Substitutions in a minibinder against YfnB

The target is the HAD-hydrolase YfnB from Lactobacillus helveticus.

Target sequence: MQEQTRLVKGATDFLDEVSGSLRMILLAKETRTQIEPRLAPTELLSSFDFAYFADDFKVKLPSKNIFFKILKDHPEIDPDNTLVIGTNLDEEIQGAENANLKSLWLAPKKDKIPISPRPTLHLSKLADLDFLSRSQLTVIIDICNLERMIL

Starting binder: MSEEEFEKELEKEFKELIDKLYEKALAYMGEEQRQEMISFVIKQFLNQKQLERREKGLPSYSEEELKEKKEKLLKIANKRYKELEEEKKKQ

Computed backbone of the complex, before any changes:
């Protein structure tokens, strides 16, 4: 109960801050049936313009084909104006590098930036991304896993 | 708003953006990643300025103007980074 409440508040605070200035795409690492029961009471899905789940793909992260399918489905998205946000170097950050997309690695400041994969940004808090709140960015993010790290 | 007023505010806003970015990230990066991050931030900043120009009824920047501004803003960012590094040493 308390863990679910913090997830909703942290996620909605972030989405409220960036909503209207960013195109938001959810990329969940689990299937829709695994995630939907956790998200249904939170209304988090309504804050995303599009959502993708593991069962939407024949491959898994860090395959670049995850991102190529998303970009193909949305030809209006400029890959050079897209940011993949995540905490897992071996999955979404490596996948972004494989797809030649910019990435934000969320990790404590004490964690050193690796040589490979090479994130574009390294921040310890999602709230610190406020300097981009007015950009016309497309953001791809797994908010469910992110909340466990942020809280 | 005039072109001259827009340009004066653009550079002021960008320097303020670099100050925030330094505190949150640039101070902790090596040169290669710092340059990549600055380039990314400049792209996002100029995309936002194009939208602001449209809202204010100013002509959109041409492709050539954007190239010139990217180069100018990169110089401004690197100069400001060095100034902030010097200020940190005096503390």
């Amino acid at each position: 109960m308390q863990e679910q409440t913090r997830l909703v508040k942290g996620a909605t605070d972030f989405l409220d801050e960036v909503s209207g200035s960013l195109r938001m795409i959810l990329l969940a690492k689990e299937t829709r049936t695994q995630i939907e029961p956790r998200l249904a009471p939170t209304e988090l899905l309504s804050s995303f313009d599009f959502a993708y789940f593991a069962d939407d793909f024949k491959v898994k992260l860090p395959s670049k084909n995850i991102f190529f399918k998303i970009l193909k489905d949305h030809p209006e998205i400029d890959p050079d104006n897209t940011l993949v946000i995540g905490t897992n170097l071996d999955e979404e950050i490596q996948g972004a590098e494989n797809a030649n997309l910019k990435s934000l690695w969320l990790a404590p400041k004490k964690d050193k930036i690796p040589i490979s994969p090479r994130p574009t940004l390294h921040l310890s808090k999602l709230a610190d991304l406020d300097f981009l709140s007015r950009s016309q960015l497309t953001v791809i993010i797994d908010i469910c896993n992110l909340e466990r790290m942020i809280l | 708003m005039s072109e001259e007023e827009f340009e004066k505010e653009l550079e002021k806003e960008f320097k303020e953006l670099i100050d925030k970015l330094y505190e949150k990230a640039l101070a902790y990066m090596g040169e290669e990643q710092r340059q990549e991050m600055i380039s990314f931030v400049i792209k996002q900043f100029l995309n936002q300025k194009q939208l602001e120009r449209r809202e204010k009824g100013l002509p959109s920047y041409s492709e050539e103007e954007l190239k010139e501004k990217k180069e100018k803003l990169l110089k401004i960012a690197n100069k400001r980074y060095k100034e902030l590094e010097e200020e940190k040493k005096k503390q």

Nothing here was measured: all structures and outcomes are computational predictions.

Round 1. The binder's E32 forms a salt bridge with the target's R118. Is E32Q harmful or helpful?

Result: Neither, by prediction, so the starting design remains the parent, the best design so far. Glutamine still rests against R118, suggesting that this charge pair adds little.

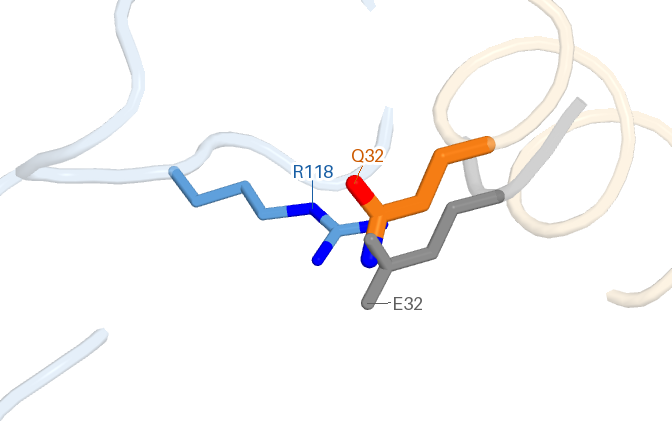
E32Q beside the target's R118, with the old side chain gray, the new one orange and target residues blue. Dashes in these pictures mark polar contacts in a single prediction; the text counts only contacts that most of the models share.

Round 2. The binder's Q33 touches the target's I113 and hydrogen-bonds to the backbone of P119. How does Q33Y affect the bound state?

Result: The modelled bound state is essentially unaltered, and the parent stays. Tyrosine lies against the target's I113 and R118 and bonds to the P114 backbone instead, perhaps an even trade.

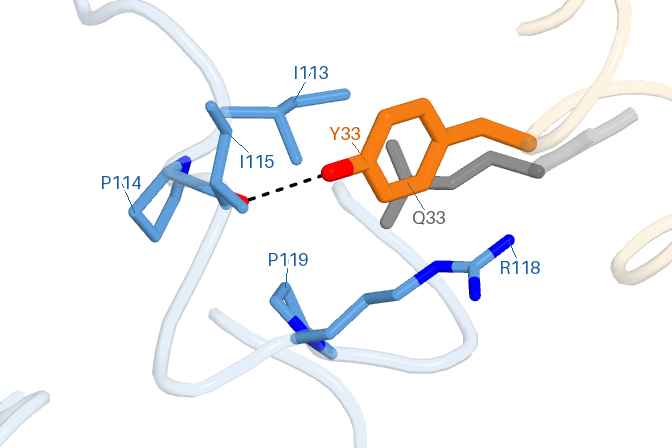
Q33Y with the target's I113, P114, R118 and P119.

Round 3. The binder's A25 grazes the target's H122 and L123, Q44 hydrogen-bonds to N81 and touches L132, and Q48 meets R134. Is binding gained or reduced with A25G+Q44E+Q48F?

Result: Greatly reduced, in the prediction. No reliable bound arrangement emerges. A charge beside the target's greasy L132 could be costly, but the substitutions cannot be judged separately.

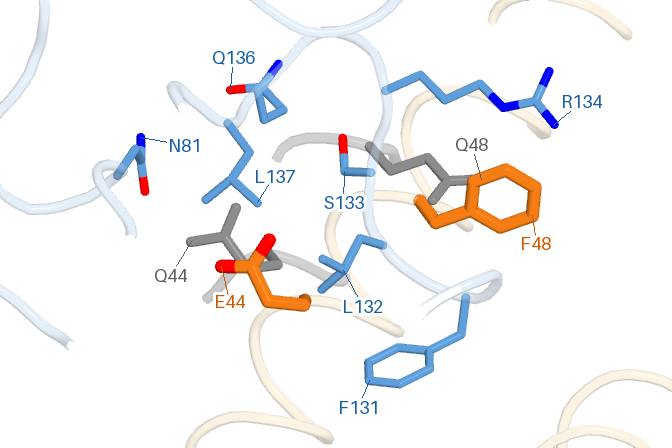
Q44E and Q48F near the target's N81, L132 and R134.

Round 4. The binder's L17 and V41 lean on the target's F131, and F40 on K102 and T120. How does L17F+F40L+V41F fare against the parent?

Result: It is predicted to fare far worse, with no trustworthy placement on the target. The added rings may crowd F131, while leucine may underfill the space F40 occupied.

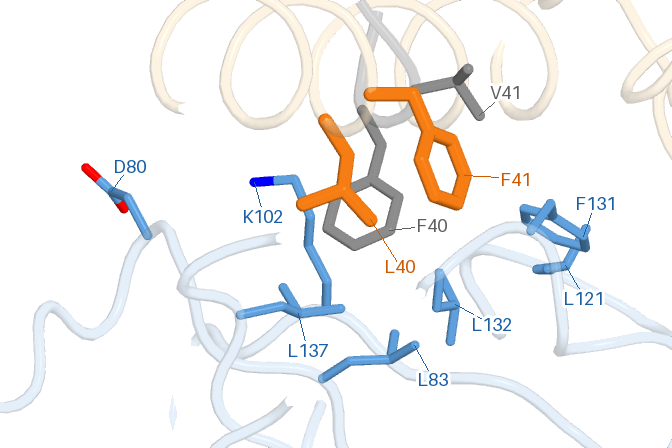
F40L and V41F among the target's K102, L121 and F131.

Round 5. The binder's K24 forms salt bridges with the target's D128 and D130, Q33 contacts I113 and P119, and F40 contacts K102 and T120. Would K24H+Q33F+F40Y strengthen binding?

Result: No, it is expected to weaken sharply, and the binder's position becomes uncertain. A ring at 33 was tolerated earlier, so suspicion leans toward the other substitutions.

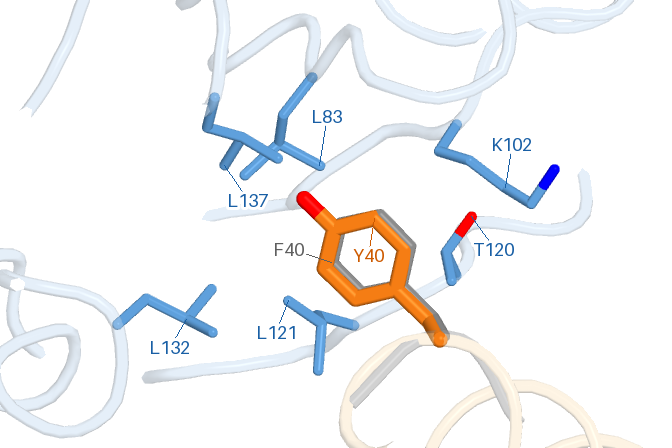
F40Y laid onto the parent's pose, near the target's L83, K102 and T120.

Round 6. The binder's A27 has no steady partner, M29 brushes the target's T120, L121 and H122, and Q33 contacts I113 and P119. True or false: A27K+M29Y+Q33E would favor binding.

Result: True, as modelled, and this becomes the parent. Y29 packs against the target's I113 and H122 and hydrogen-bonds to the H122 backbone, E33 forms a salt bridge with R118, and K27 stays free. The larger ring and the complementary charge may both contribute.

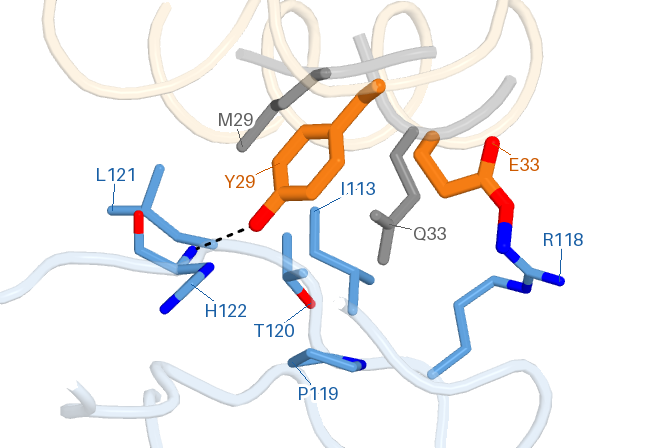
Q33E and M29Y with the target's I113, R118 and H122.

Round 7. The binder's E23 skims the target's K109, F40 now nestles among L83, K102, L132 and L137, and K43 touches N81. Is E23Y+F40L+K43Y harmful or helpful?

Result: Very harmful, the prediction says, and no dependable pose is found. Shrinking F40 could leave a hydrophobic gap, though either tyrosine might be responsible.

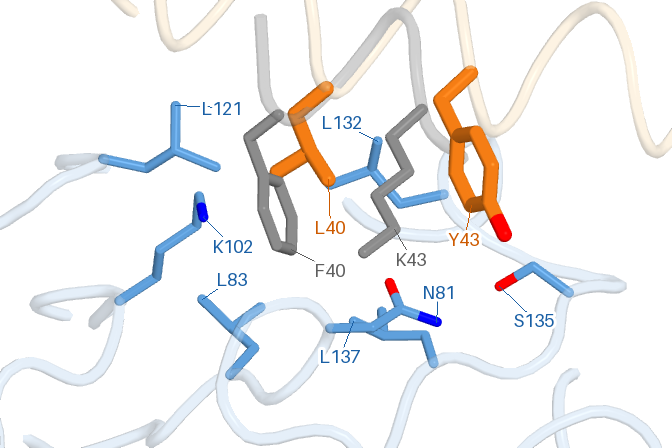
F40L and K43Y near the target's N81, L83, L132 and L137.

Round 8. The binder's N47 rests on the target's S135 and hydrogen-bonds to its backbone. What does N47A do to the bound state?

Result: The computed bound state is destabilised. Alanine keeps no steady contact, and the binder's K43 loses the target's N81. The asparagine amide probably secures this stretch of the second helix.

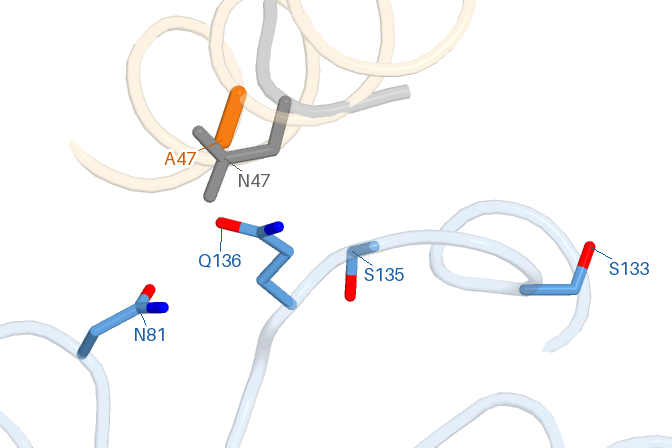
N47A beside the target's N81 and S135.

Round 9. The binder's K43, in the second helix, lies against the target's N81. Is binding gained or reduced with K43P?

Result: Predicted binding is reduced. Proline loses the contact and, lacking a backbone NH, probably disturbs the helix too.

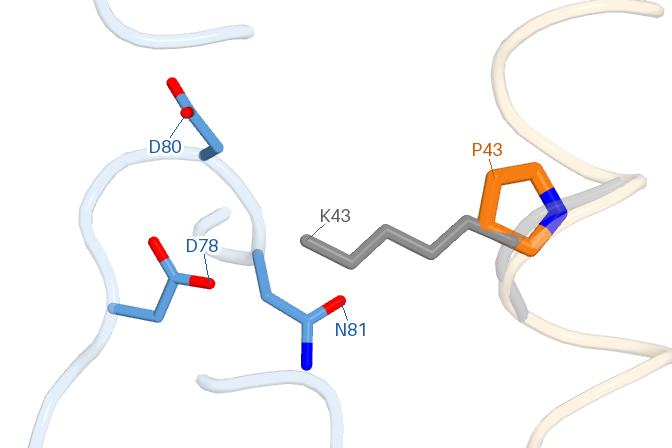
K43P near the target's D78, D80 and N81.

Round 10. The binder's Y29 holds the target's I113 and H122, M37 covers L121, and F40 sits among L83, K102, L132 and L137. How does Y29S+M37K+F40Y compare with the parent?

Result: It fares much worse in the model, without a credible docked position. Losing a ring and bringing a charge and a hydroxyl to largely nonpolar surfaces could each hurt.

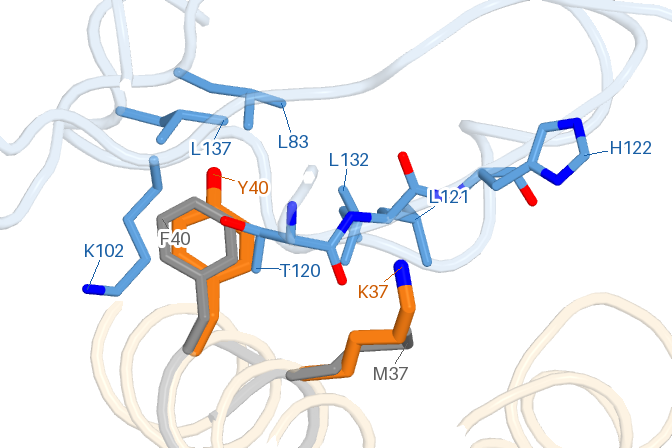
F40Y and M37K laid onto the parent's pose, near the target's L83, L121 and L132.

Round 11. The binder's L21 presses on the target's F131, L17 just reaches it, and F45 has no lasting partner. Would L17D+L21T+F45I make binding stronger?

Result: No, it is predicted to weaken greatly, leaving the pose unresolved. Polar replacements likely suit F131 poorly and may also loosen the binder's own core.

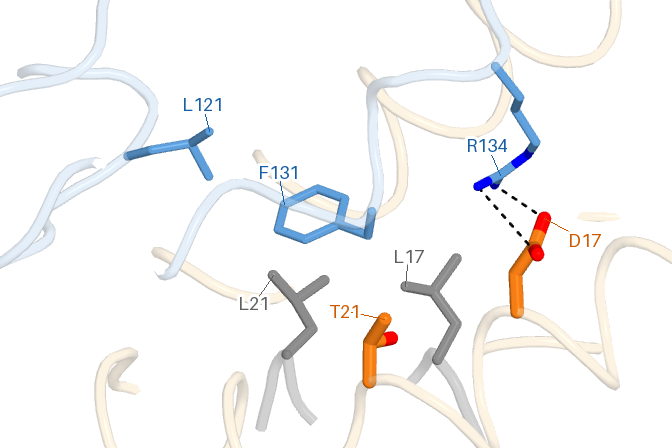
L17D and L21T near the target's L121 and F131.

Round 12. The binder's Q44 hydrogen-bonds to the target's N81 and touches L137, while L26 and L51 make no steady contact. True or false: L26V+Q44V+L51E would favor binding.

Result: True, by a large predicted margin, making this the parent. V44 packs against the target's F131, L132, S135 and L137, E51 reaches R134, and V26 stays free. The binder shifts: K20 meets the target's D128, L21 meets L123, and K24 leaves D128 and D130 for the K109 backbone, while Y29 loses its bond to H122. Valine plausibly suits the hydrophobic patch and glutamate the arginine, but neither was tested alone.

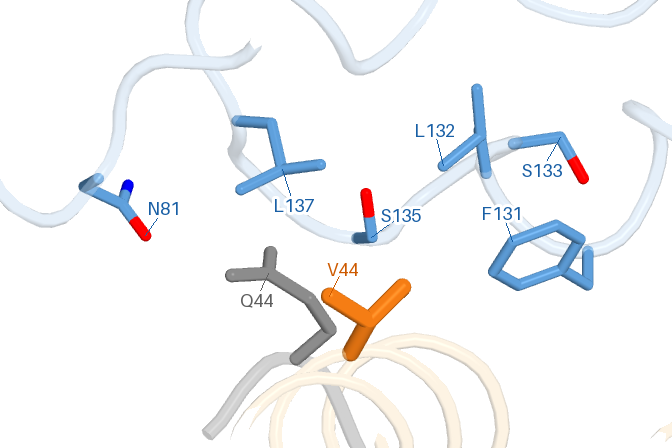
Q44V among the target's F131, L132, S135 and L137.

Round 13. The binder's loop residue K24 now hydrogen-bonds to the backbone of the target's P108, K109 and D111 and touches K109, I113 and H122. Is K24G harmful or helpful?

Result: Helpful, according to the model, and it is carried forward. Glycine only grazes the target's H122, but the binder's A25 now packs against that histidine and bonds to it through its own backbone. The binder's Y28 and Y29 release the target's K112 and I113, respectively. Removing the long side chain may let the loop settle closer.

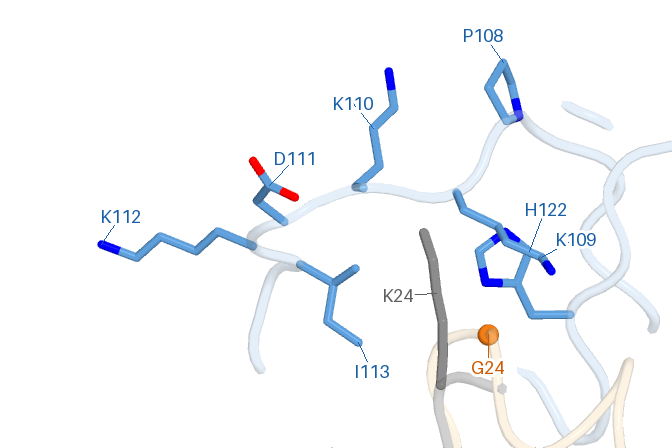
K24G beside the target's K109, D111, I113 and H122.

Round 14. The binder's K20, in the first helix, forms a salt bridge with the target's D128. How would you characterise the effect of K20Y on the bound state?

Result: The modelled bound state is strongly destabilised. Tyrosine touches and hydrogen-bonds to D128 but cannot pair charges with it, which probably matters. Despite gains elsewhere, the binder's L21 loses the target's L123, E23 loses K109, and A25 loses its bond to H122.

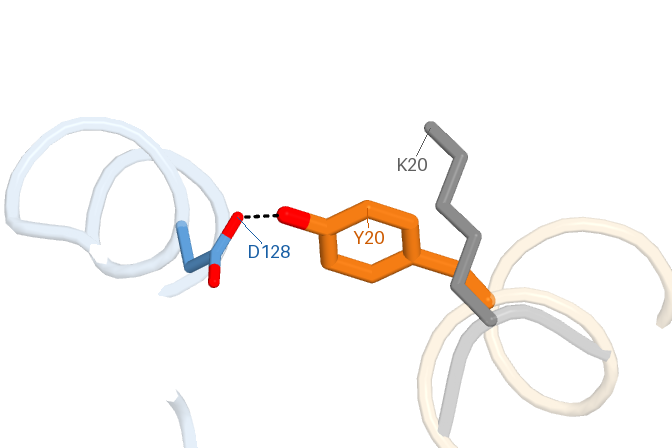
K20Y and the target's D128, with the parent laid onto the new pose.

Round 15. The binder's E23 lies against the target's K109. Is binding gained or reduced with E23R?

Result: Reduced, as computed. Arginine scarcely reaches K109, possibly because like charges repel, although the binder's Y29 regains the target's I113.

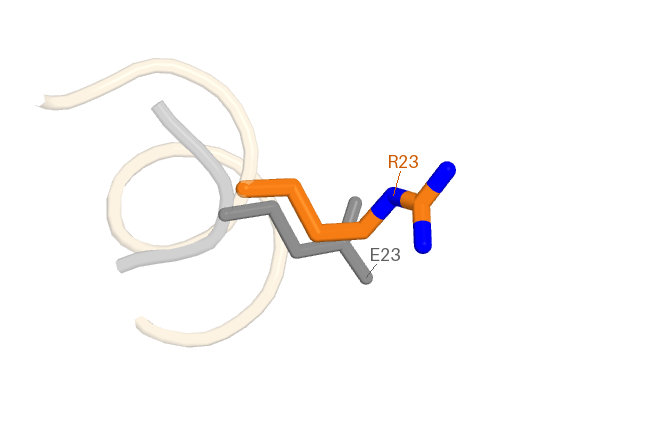
E23R, with the parent laid onto the new pose and no target residue close enough to draw.

Round 16. The binder's V44 sits among the target's F131, L132, S135 and L137, Q48 touches F131 and bonds to the D130 and S133 backbone, and E52 forms a salt bridge with R134. How does V44F+Q48R+E52S fare against the parent?

Result: Far worse, by prediction. F44 keeps valine's partners, but R48 retains only the target's F131 and S52 loses R134. The missing polar links are a likely cause, though crowding by the ring cannot be excluded.

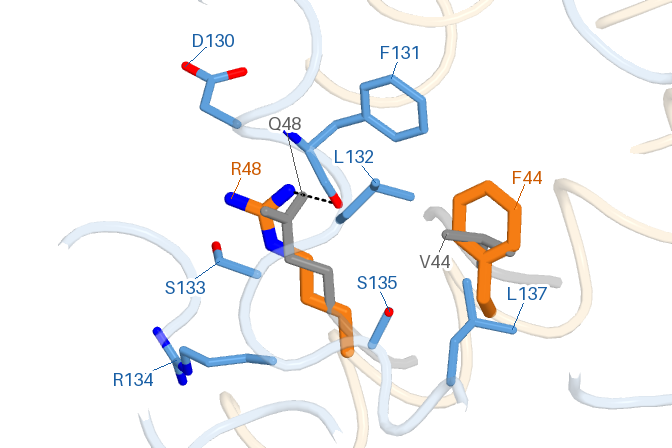
V44F and Q48R with the target's D130, F131, S133 and L137.

Round 17. The binder's K20 pairs with the target's D128. If the binder carried K20N, would binding get stronger?

Result: No, it is expected to weaken markedly. Asparagine finds no steady partner and, although some packing appears elsewhere, the binder's A25 again loses its bond to the target's H122. Together with K20Y, this suggests that the salt bridge positions the first helix and adjoining loop.

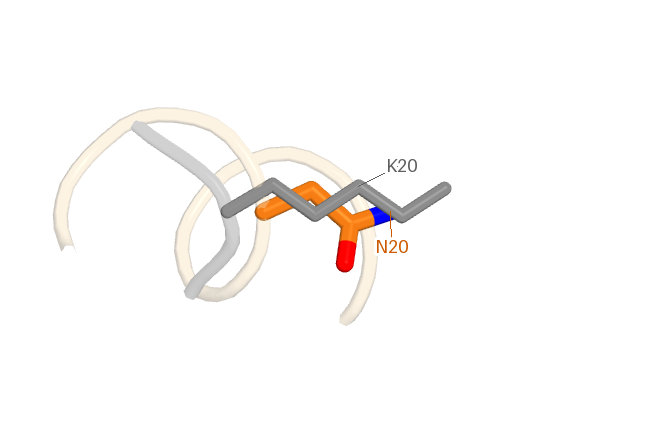
K20N, with the parent laid onto the new pose and no target residue near enough to show.

Round 18. The binder's L17 touches the target's F131, Y29 rests on R118 and bonds to the P119 backbone, and N47 bonds to the S135 backbone. True or false: L17F+Y29L+N47Y would favor binding.

Result: False; the model strongly disfavors it. F17 adds the target's L123, L29 keeps R118, and Y47 touches S135 and hydrogen-bonds to Q136. The backbone bonds to P119 and S135 vanish, which may outweigh the new packing.

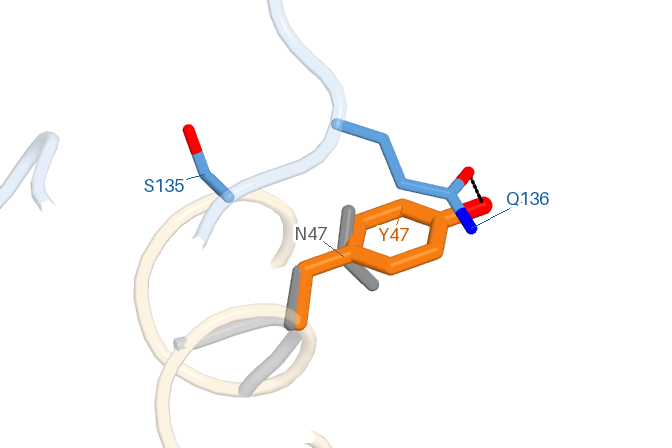
N47Y beside the target's S135 and Q136.

The best design comes from round 13. It carries K24G+L26V+A27K+M29Y+Q33E+Q44V+L51E and is predicted to bind far better than the start, with a confidently modelled interface.

Final binder: MSEEEFEKELEKEFKELIDKLYEGAVKYYGEEERQEMISFVIKVFLNQKQEERREKGLPSYSEEELKEKKEKLLKIANKRYKELEEEKKKQ

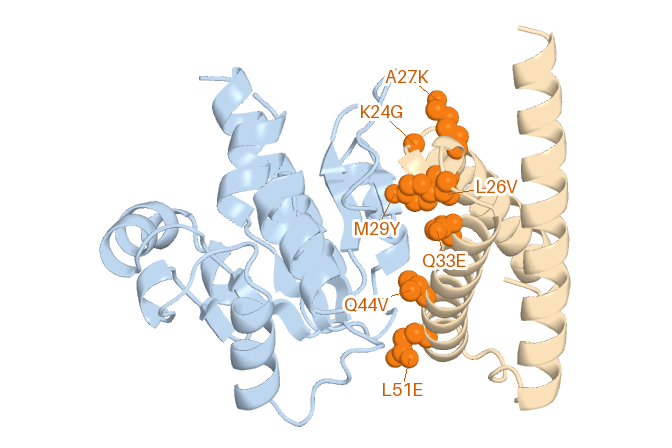
The final complex, target pale blue and binder pale orange, with side chains changed from the start as orange spheres.

The predictions favor a hydrophobic centre, with the binder's L17, L21, M37, F40 and V44 covering the target's L83, L121, L123, F131, L132 and L137. Around it they favor complementary charges: lysine at binder position 20 for the target's D128, and glutamates at 51, 52 and 55 near R134. The binder's Y29, N47 and Q48 supply hydrogen bonds to the target's backbone, while glycine at 24 appears to let A25 reach the target's H122.

The predictions disfavor removing the charge at binder position 20, arginine at 23, proline at 43 and alanine at 47. Replacing F40 or making the hydrophobic centre polar also looks risky, though that evidence comes only from combined substitutions.